# Charge and shape at a nanobody interface with an S4 domain protein

A surface that mixes charged and nonpolar groups poses a double problem: a binder must cover the hydrocarbon while compensating any charges that it strips of water. The target here, an RNA-binding S4 domain-containing protein from 16SrII, presented such a surface, with lysine, arginine and aspartate lying among isoleucine, leucine and phenylalanine in strands and loops.

Target sequence: MIKKFIVEINFNGVRLDDFVTSKIGLTKNQVHKLIANDQVLVNNVLVKKSNILKSRDLITINLSTLIEKSNFLFPINLNLDIIYEDDWAPKRPKYRVN

Starting nanobody (VHH, 121 residues): EVQLVESGGGTVQPGGSLRLSCEVSGTTLPINSMGWDRQAPGKQRELVATIFSDGTIFYADSVKGRFAISRDKDKNTVYLEMNNLKPEDTAVYYCDVQLIDSRTGDRPVSWGQGTQVTVSS

Predicted complex (target, then binder):
């Protein structure tokens, strides 16, 4: 399962880990594990959890291997249902570039 | 210096179609995304559509199903097919590009001068 988000203007200047926590129904500790396992990309490159995001960044989250690798540590089934709402990011794109 | 040259704007009746194009030149930096913004009279500029270098596409809800973004990687050109146009689509449409400056970590966005699209009977 791969989720993709465009960073909206109201998230400009926020940390990667905070952004992912806000978009995915996982705890911040679970998000840190995703990032440490190289499962989160910013503009298709690996970055630190503290990376500062800019408006219009592309965030890619790979949860397919999370289900297999750390599923036993996370209540994944609810989070998978949340992930299937992929259009959530496009449904929030009333971006203001000003 | 980055240059963006838009074309294809004009006046059409409701239900009509237009195709915008934009060529990006004047940069050696990698392109992260190309897209289109618009600004209607009395409104803030809004993102219409974006296509990323990996092929990922986002649309504003107001144009989803009516507009189609595409690009020609060989020419650094982005297109916007606008179908079933409505009076609410009347705006100045701006081409945009987001670049990657890996030396500084910056991701600057540039946009063109804009092309007028008018939908009226």
């Amino acid at each position: 399962m791969i989720k993709k988000f465009i960073v909206e203007i109201n998230f400009n200047g926020v940390r990667l880990d905070d952004f992912v926590t806000s978009k995915i129904g996982l705890t911040k500790n679970q998000v840190h594990k995703l990032i440490a396992n190289d499962q989160v990309l910013v503009n298709n490159v690996l970055v630190k959890k503290s990376n500062i995001l800019k408006s219009r960044d592309l965030i890619t989250i790979n949860l397919s291997t999370l289900i297999e690798k750390s599923n036993f540590l996370f209540p994944i089934n609810l989070n998978l249902d949340i992930i299937y709402e992929d259009d959530w990011a496009p449904k929030r794109p009333k971006y203001r570039v000003n | 210096e980055v240059q963006l040259v838009e074309s294809g704007g004009g006046t059409v009746q409701p239900g009509g179609s237009l195709r915008l194009s934009c060529e990006v030149s004047g940069t050696t930096l990698p392109i992260n995304s190309m897209g289109w913004d618009r600004q209607a009279p009395g409104k803030q500029r809004e993102l219409v559509a974006t296509i990323f270098s990996d092929g990922t596409i986002f649309y504003a809800d107001s144009v989803k199903g009516r507009f189609a973004i595409s690009r020609d990687k060989d020419k650094n050109t982005v297109y916007l097919e606008m179908n079933n146009l409505k009076p609410e689509d009347t705006a100045v449409y701006y081409c945009d590009v987001q670049l990657i400056d890996s030396r500084t970590g910056d991701r600057p966005v540039s946009w063109g001068q804009g092309t007028q699209v008018t939908v009226s009977s």

Residues are numbered sequentially along each chain, not by an antibody scheme. All structures and outcomes were computed, and none was checked by experiment. Each mutant was made from, and compared with, the working design, the best one found up to that point.

## 1. Asn32→Gly

Computed binding went down with Asn32→Gly in CDR1. The asparagine had hydrogen-bonded to target Asn43, whereas glycine, lacking a side chain, made no steady contact. The binder also moved, its Gln98 losing target Ser55 and Arg56, so the cost may have extended beyond the missing bond. Asn32 was retained.

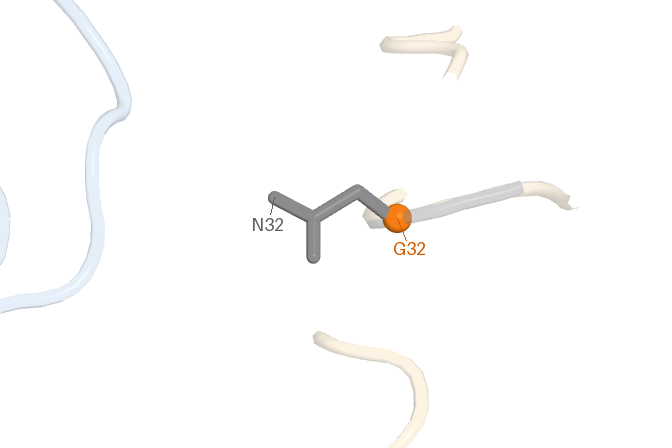
Asn32→Gly, with the old side chain gray and the new residue orange; target residues, blue in these close-ups, are too distant to appear. The close-ups each come from a single predicted structure, whose polar contacts are dashed; some don't hold up in repeat predictions, and the text doesn't count them.

## 2. Asp54→Glu

Asp54→Glu in CDR2 left computed binding essentially level. Like aspartate, glutamate formed a salt bridge with target Lys4 and lay against Asn44, and it also reached Leu58 as the binder repositioned. The longer acid seemed tolerated but offered no advantage, so Asp54 stayed.

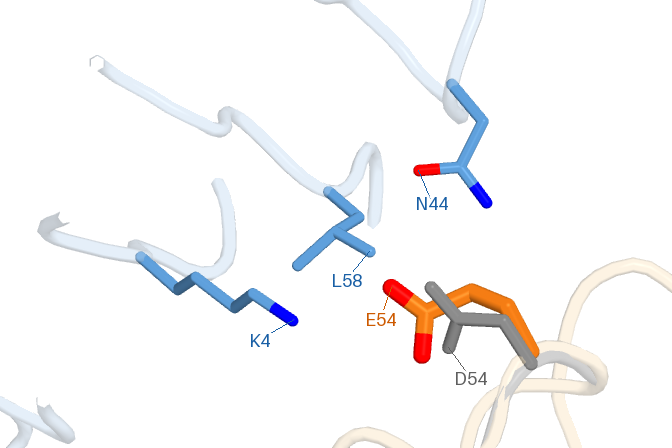
Asp54→Glu with target Lys4, Asn44 and Leu58.

## 3. Ser102→Ile

With Ser102→Ile in CDR3, computed binding went up. Serine had made no steady contact, but isoleucine rested against target Tyr95 in an altered pose. A branched hydrocarbon suits the face of an aromatic ring, which plausibly explained the gain. This mutant became the working design.

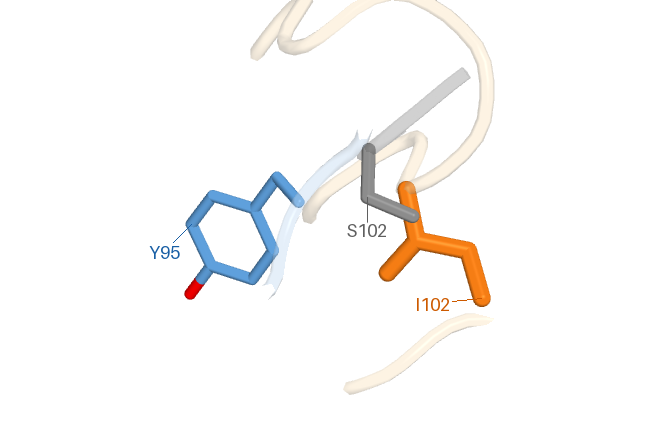
Ser102→Ile with target Tyr95.

## 4. Thr104→Asn

Thr104→Asn in CDR3 sent computed binding sharply down. Neither residue touched the target consistently, although the binder shifted and its Asp54 lost a hydrogen bond to target Asn44. The contacts did not readily explain so large a drop. Thr104 was kept.

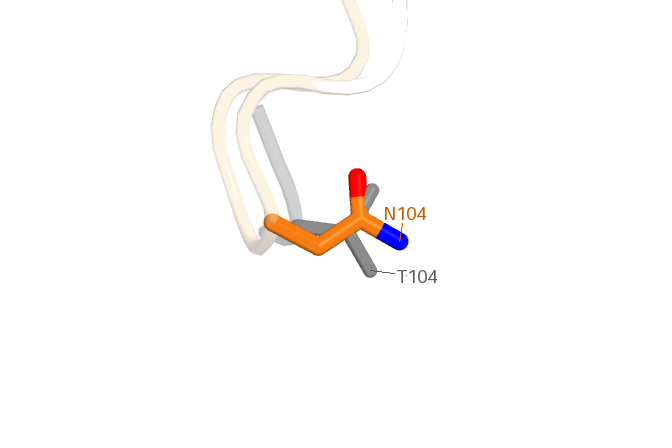
Thr104→Asn, with no target residue near enough to draw.

## 5. Pro108→Ser

Computed binding rose with Pro108→Ser in CDR3. Neither residue held a target contact, but binder Gln98 moved its hydrogen bond from the backbone of target Ser55 to that of Arg56, and binder Ile100 met target Asn43. Some CDR2 contacts were lost. Removing proline's backbone constraint may have let CDR3 settle differently, and Ser108 was carried forward.

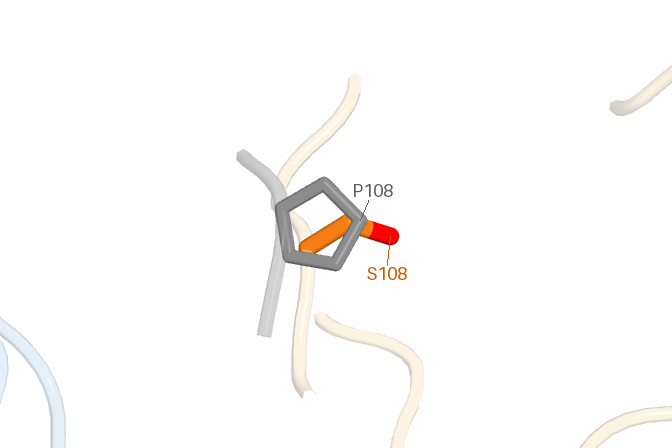
Pro108→Ser, with no target residue within drawing range.

## 6. Asp54→Asn

Asp54→Asn brought computed binding down steeply. The salt bridge to target Lys4 gave way to a hydrogen bond with Asn44, and the recently gained contacts of binder Gln98 and Ile100 disappeared. Because the amide is nearly the same size as the acid, lost charge was the likeliest cause. The mutation was discarded.

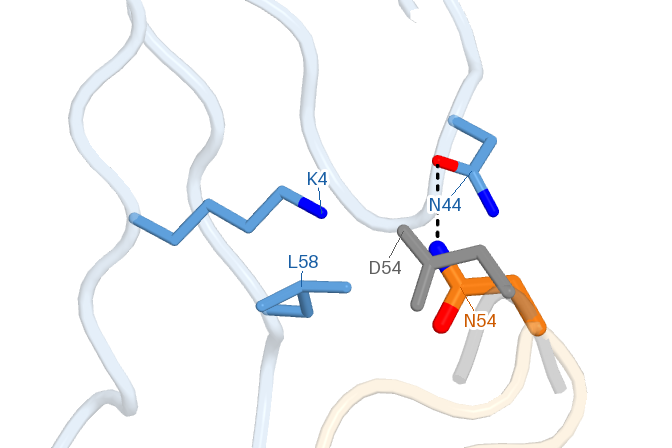
Asp54→Asn with target Lys4, Asn44 and Leu58.

## 7. Phe58→Ile

A large fall in computed binding followed Phe58→Ile in CDR2. The ring had spanned target Lys4, Phe5, Ile6 and Leu58, while isoleucine reached only Phe5 and Ile6. Hydrophobicity alone was apparently insufficient without the breadth to cover this patch of strand. Phe58 remained.

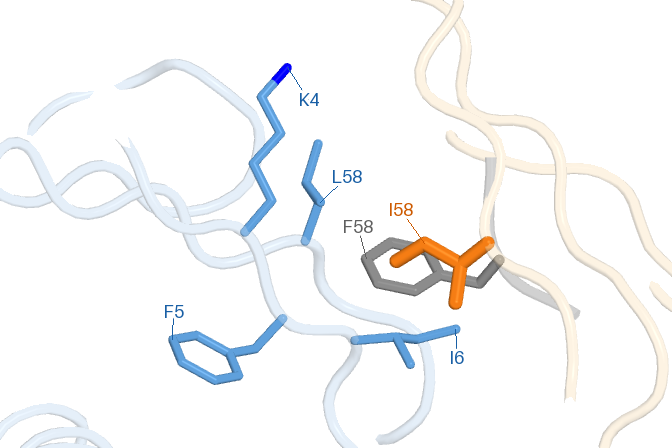
Phe58→Ile with target Lys4, Phe5, Ile6 and Leu58.

## 8. Arg107→Gln

Arg107→Gln in CDR3 lowered computed binding greatly. Arginine had lain along target Lys54 and formed a salt bridge with Asp57. Glutamine hydrogen-bonded to Asp57 and Asn43 but left Lys54, suggesting that a shorter, neutral donor could not replace the long cation. The working design kept Arg107.

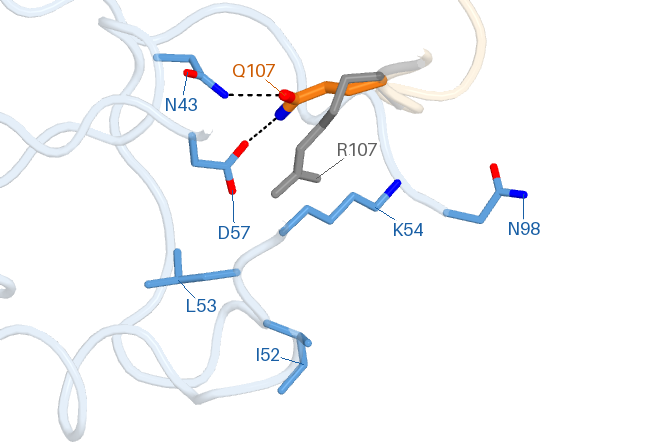
Arg107→Gln with target residues including Asn43, Lys54 and Asp57.

## 9. Ile102→Leu

Computed binding hardly moved with Ile102→Leu in CDR3. By this stage the isoleucine only grazed target Tyr95 and Val97, and leucine sat against Tyr95. The position seemed indifferent to the branching of these isomers, and Ile102 stayed.

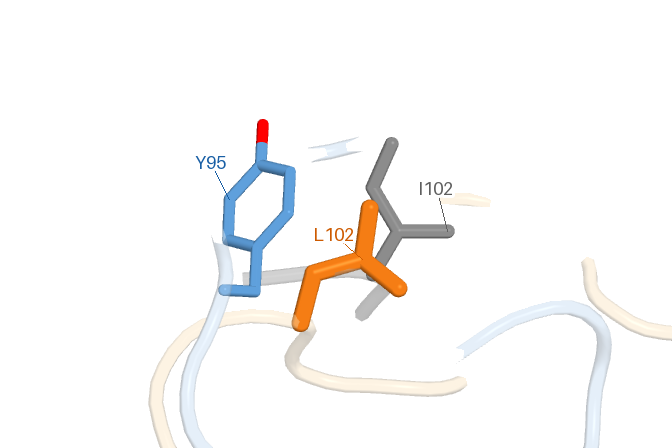
Ile102→Leu with target Tyr95.

## 10. Asp101→Asn

Asp101→Asn in CDR3 raised computed binding. Neither side chain contacted the target steadily, but the pose changed and CDR1 gained a new footing. Binder Pro30 met target Tyr84 and Ala89, and binder Ile31 formed a backbone-to-backbone hydrogen bond with target Asp87. Removing a negative charge may have eased the approach to this acidic loop, although that link was indirect. Asn101 joined the working design.

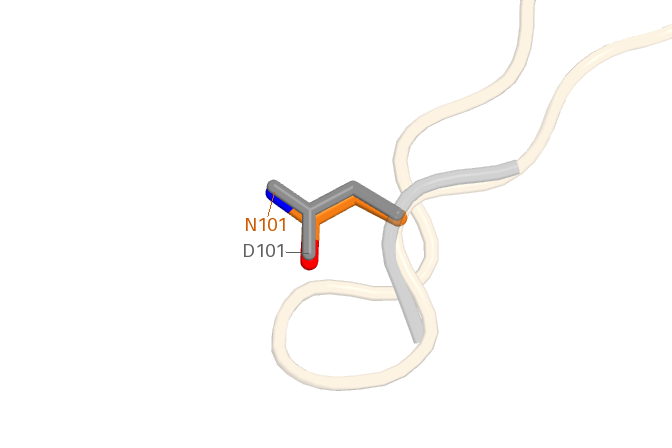
Asp101→Asn, with no target residue close enough to show.

## 11. Asn32→Ser

Computed binding dropped heavily with Asn32→Ser in CDR1. Asparagine had both hydrogen-bonded to and nestled against target Asn43, which serine merely brushed. New CDR3 contacts with target Asn43 and Val45 did not compensate, and binder Pro30 lost target Tyr84. Together with the glycine mutant, this suggested a need for the amide's reach. Asn32 was again retained.

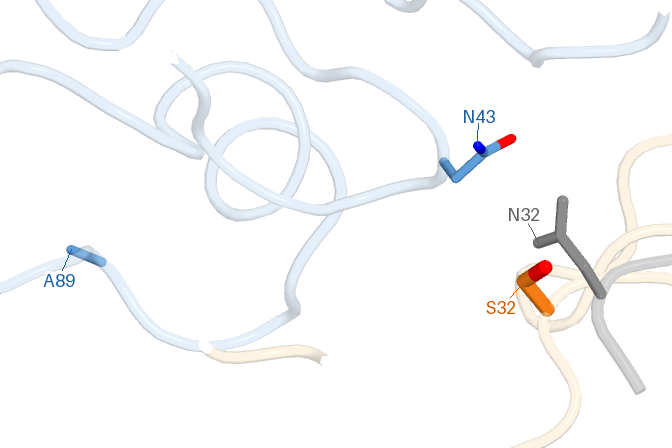
Asn32→Ser with target Asn43 and Ala89.

## 12. Asp54→Asn with Asn101 present

Repeated in the newer working design, Asp54→Asn again drove computed binding far down. A hydrogen bond to target Asn44 once more replaced the Lys4 salt bridge. The binder also shifted, giving up the CDR1 contacts with target Tyr84, Asp87 and Ala89. The enlarged interface had apparently not made the charge dispensable, and Asp54 stayed.

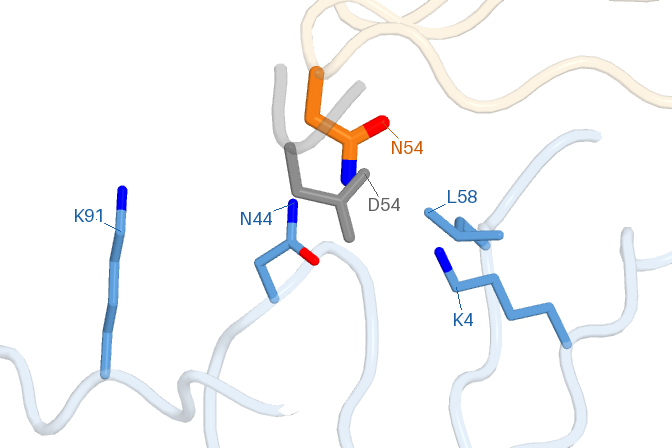
Asp54→Asn with target Lys4, Asn44, Leu58 and Lys91.

## 13. Arg107→Tyr

Arg107→Tyr took computed binding down by a wide margin. Tyrosine kept contact with target Lys54 and hydrogen-bonded to Asp57, but lost the salt bridge and arginine's bond to the Ile52 backbone. Since both neutral replacements bonded to Asp57 and still fared poorly, positive charge probably mattered. The mutation was not adopted.

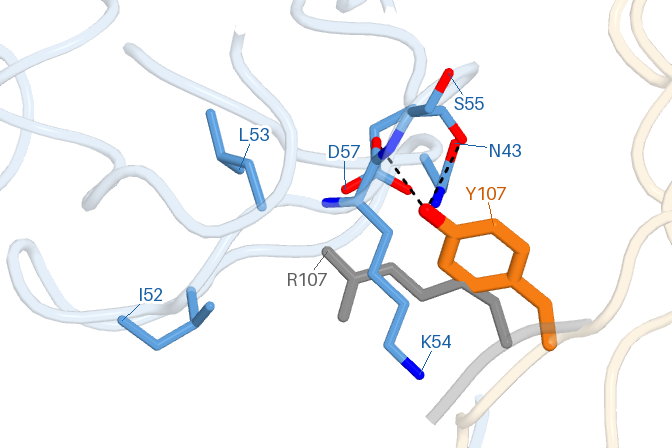
Arg107→Tyr with target residues including Ile52, Lys54 and Asp57.

## 14. Thr56→Glu

Thr56→Glu in CDR2 caused a steep decline in computed binding. Threonine had hydrogen-bonded to target Lys4 while touching both Lys4 and Leu58. Glutamate gained a salt bridge to Lys4 but lost Leu58, and nearby binder contacts also lapsed. With binder Asp54 already paired to that lysine, another acid may have added repulsion while sacrificing a compact fit. Thr56 was kept.

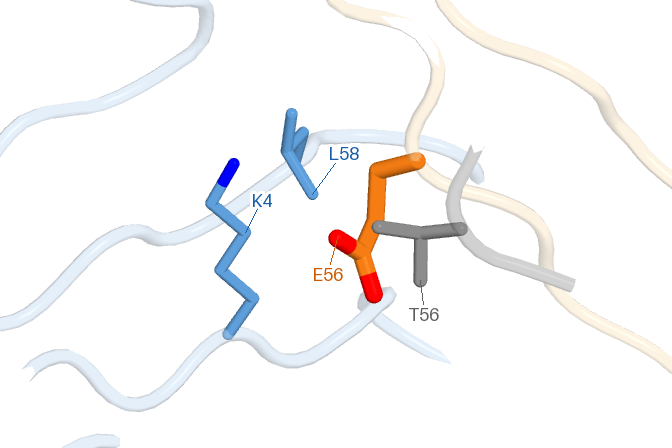
Thr56→Glu with target Lys4 and Leu58.

## 15. Asp54→His

Computed binding went far down with Asp54→His. Aspartate had engaged target Lys4 and Asn44, but the mutant could not be placed reliably, so no new contacts could be assigned. A bulkier, largely neutral ring would be an unlikely substitute for the carboxylate. The working design was unchanged.

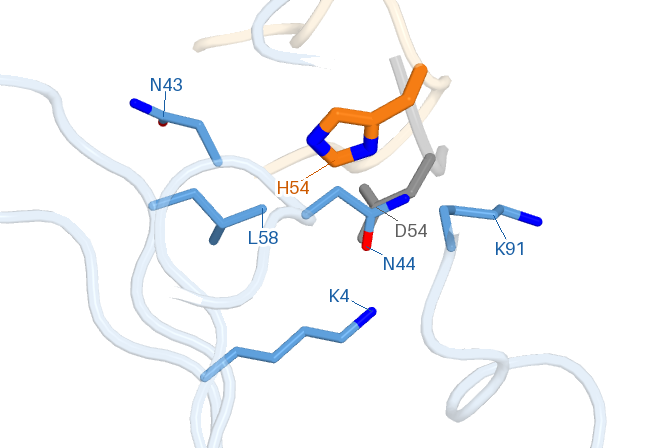
Asp54→His with target residues including Lys4, Asn44 and Leu58.

## 16. Asp54→Leu

For Asp54→Leu, computed binding fell substantially. Leucine still touched target Asn44 but could not pair with Lys4, and the repositioned binder lost its CDR1 contacts with target Tyr84, Asp87 and Ala89. Only glutamate had been tolerated here, which pointed to charge as the requirement. Asp54 remained.

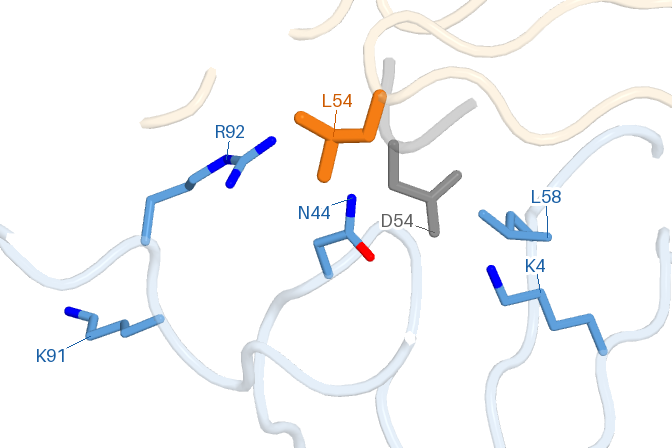
Asp54→Leu with target residues including Lys4, Asn44 and Leu58.

## 17. Phe58→Trp

Phe58→Trp reduced computed binding. The indole kept target Ile6 and reached Glu8, but left Lys4, Phe5 and Leu58. New contacts from binder Leu47 did not make up the difference. As both a smaller and a larger hydrophobe had lost Lys4 and Leu58, the patch appeared to fit the phenyl ring's shape, and Phe58 stayed.

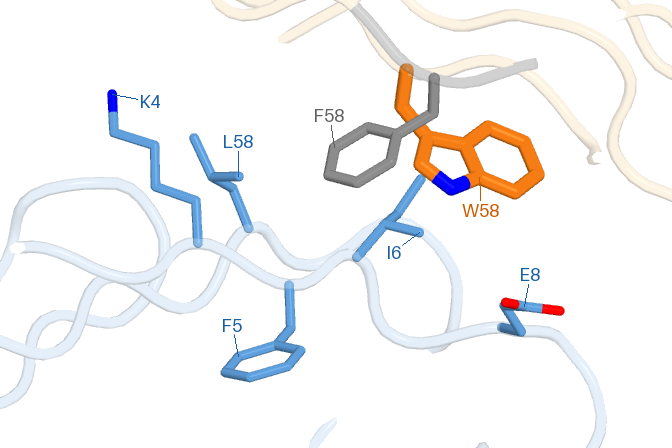
Phe58→Trp with target Lys4, Phe5, Ile6, Glu8 and Leu58.

## 18. Phe52→Tyr

Computed binding fell a long way with Phe52→Tyr in CDR2. Tyrosine preserved the contacts with target Ile6 and Leu58 and hydrogen-bonded to the Arg56 backbone, but lost Asp57. The binder moved, and CDR1 parted from target Tyr84, Asp87 and Ala89. Accommodating the hydroxyl may have cost more than its bond returned. Phe52 was retained.

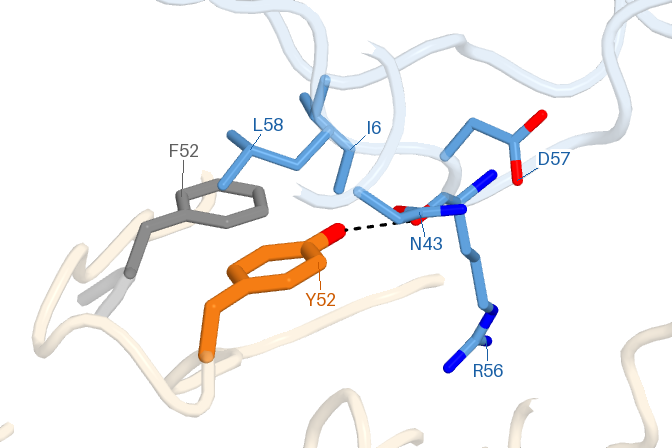
Phe52→Tyr with target residues including Ile6, Arg56, Asp57 and Leu58.

## The final design

The best design overall was mutant 10, carrying Asp101→Asn/Ser102→Ile/Pro108→Ser, all in CDR3. Its computed binding was far above that of the starting nanobody, and its interface was predicted with confidence.

Final sequence: EVQLVESGGGTVQPGGSLRLSCEVSGTTLPINSMGWDRQAPGKQRELVATIFSDGTIFYADSVKGRFAISRDKDKNTVYLEMNNLKPEDTAVYYCDVQLINIRTGDRSVSWGQGTQVTVSS

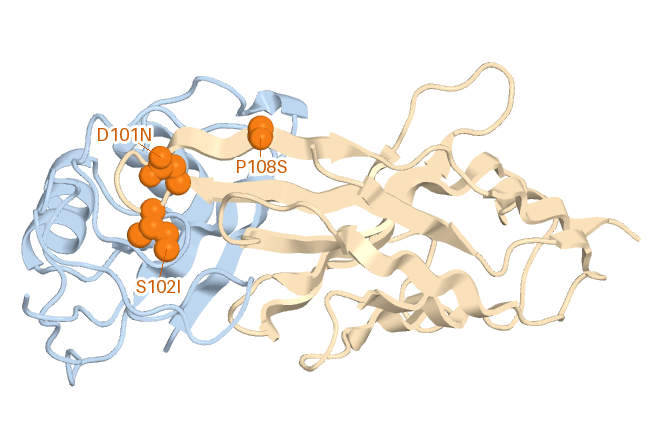
The final complex, with the target pale blue, the binder pale orange and the side chains that differ from the start as orange spheres.

## What the predictions favored at this site

The predictions favored phenylalanines at binder positions 52 and 58 over target Ile6 and Leu58, bordered by matched polar groups. These were an acid at 54 and a compact threonine at 56 for target Lys4, arginine at 107 for target Asp57, and asparagine at 32 for target Asn43. Binder Asp37 and Asp96 paired with target Arg56, and binder Ile31, Met34 and Val78 lay against target Trp88, although none of these positions was varied.

In CDR3, the predictions preferred asparagine to aspartate at 101, serine to proline at 108, and threonine to asparagine at 104, all apparently through indirect effects. Position 102 suited isoleucine or leucine, and its isoleucine finally lay against target Tyr84 and Pro90 rather than Tyr95.

The changes to avoid, on this computed evidence, were neutralizing position 54 or 107, shortening 32, placing another acid at 56, and altering either phenyl ring. A new hydrogen bond or salt bridge did not raise computed binding when it came at the expense of these established contacts.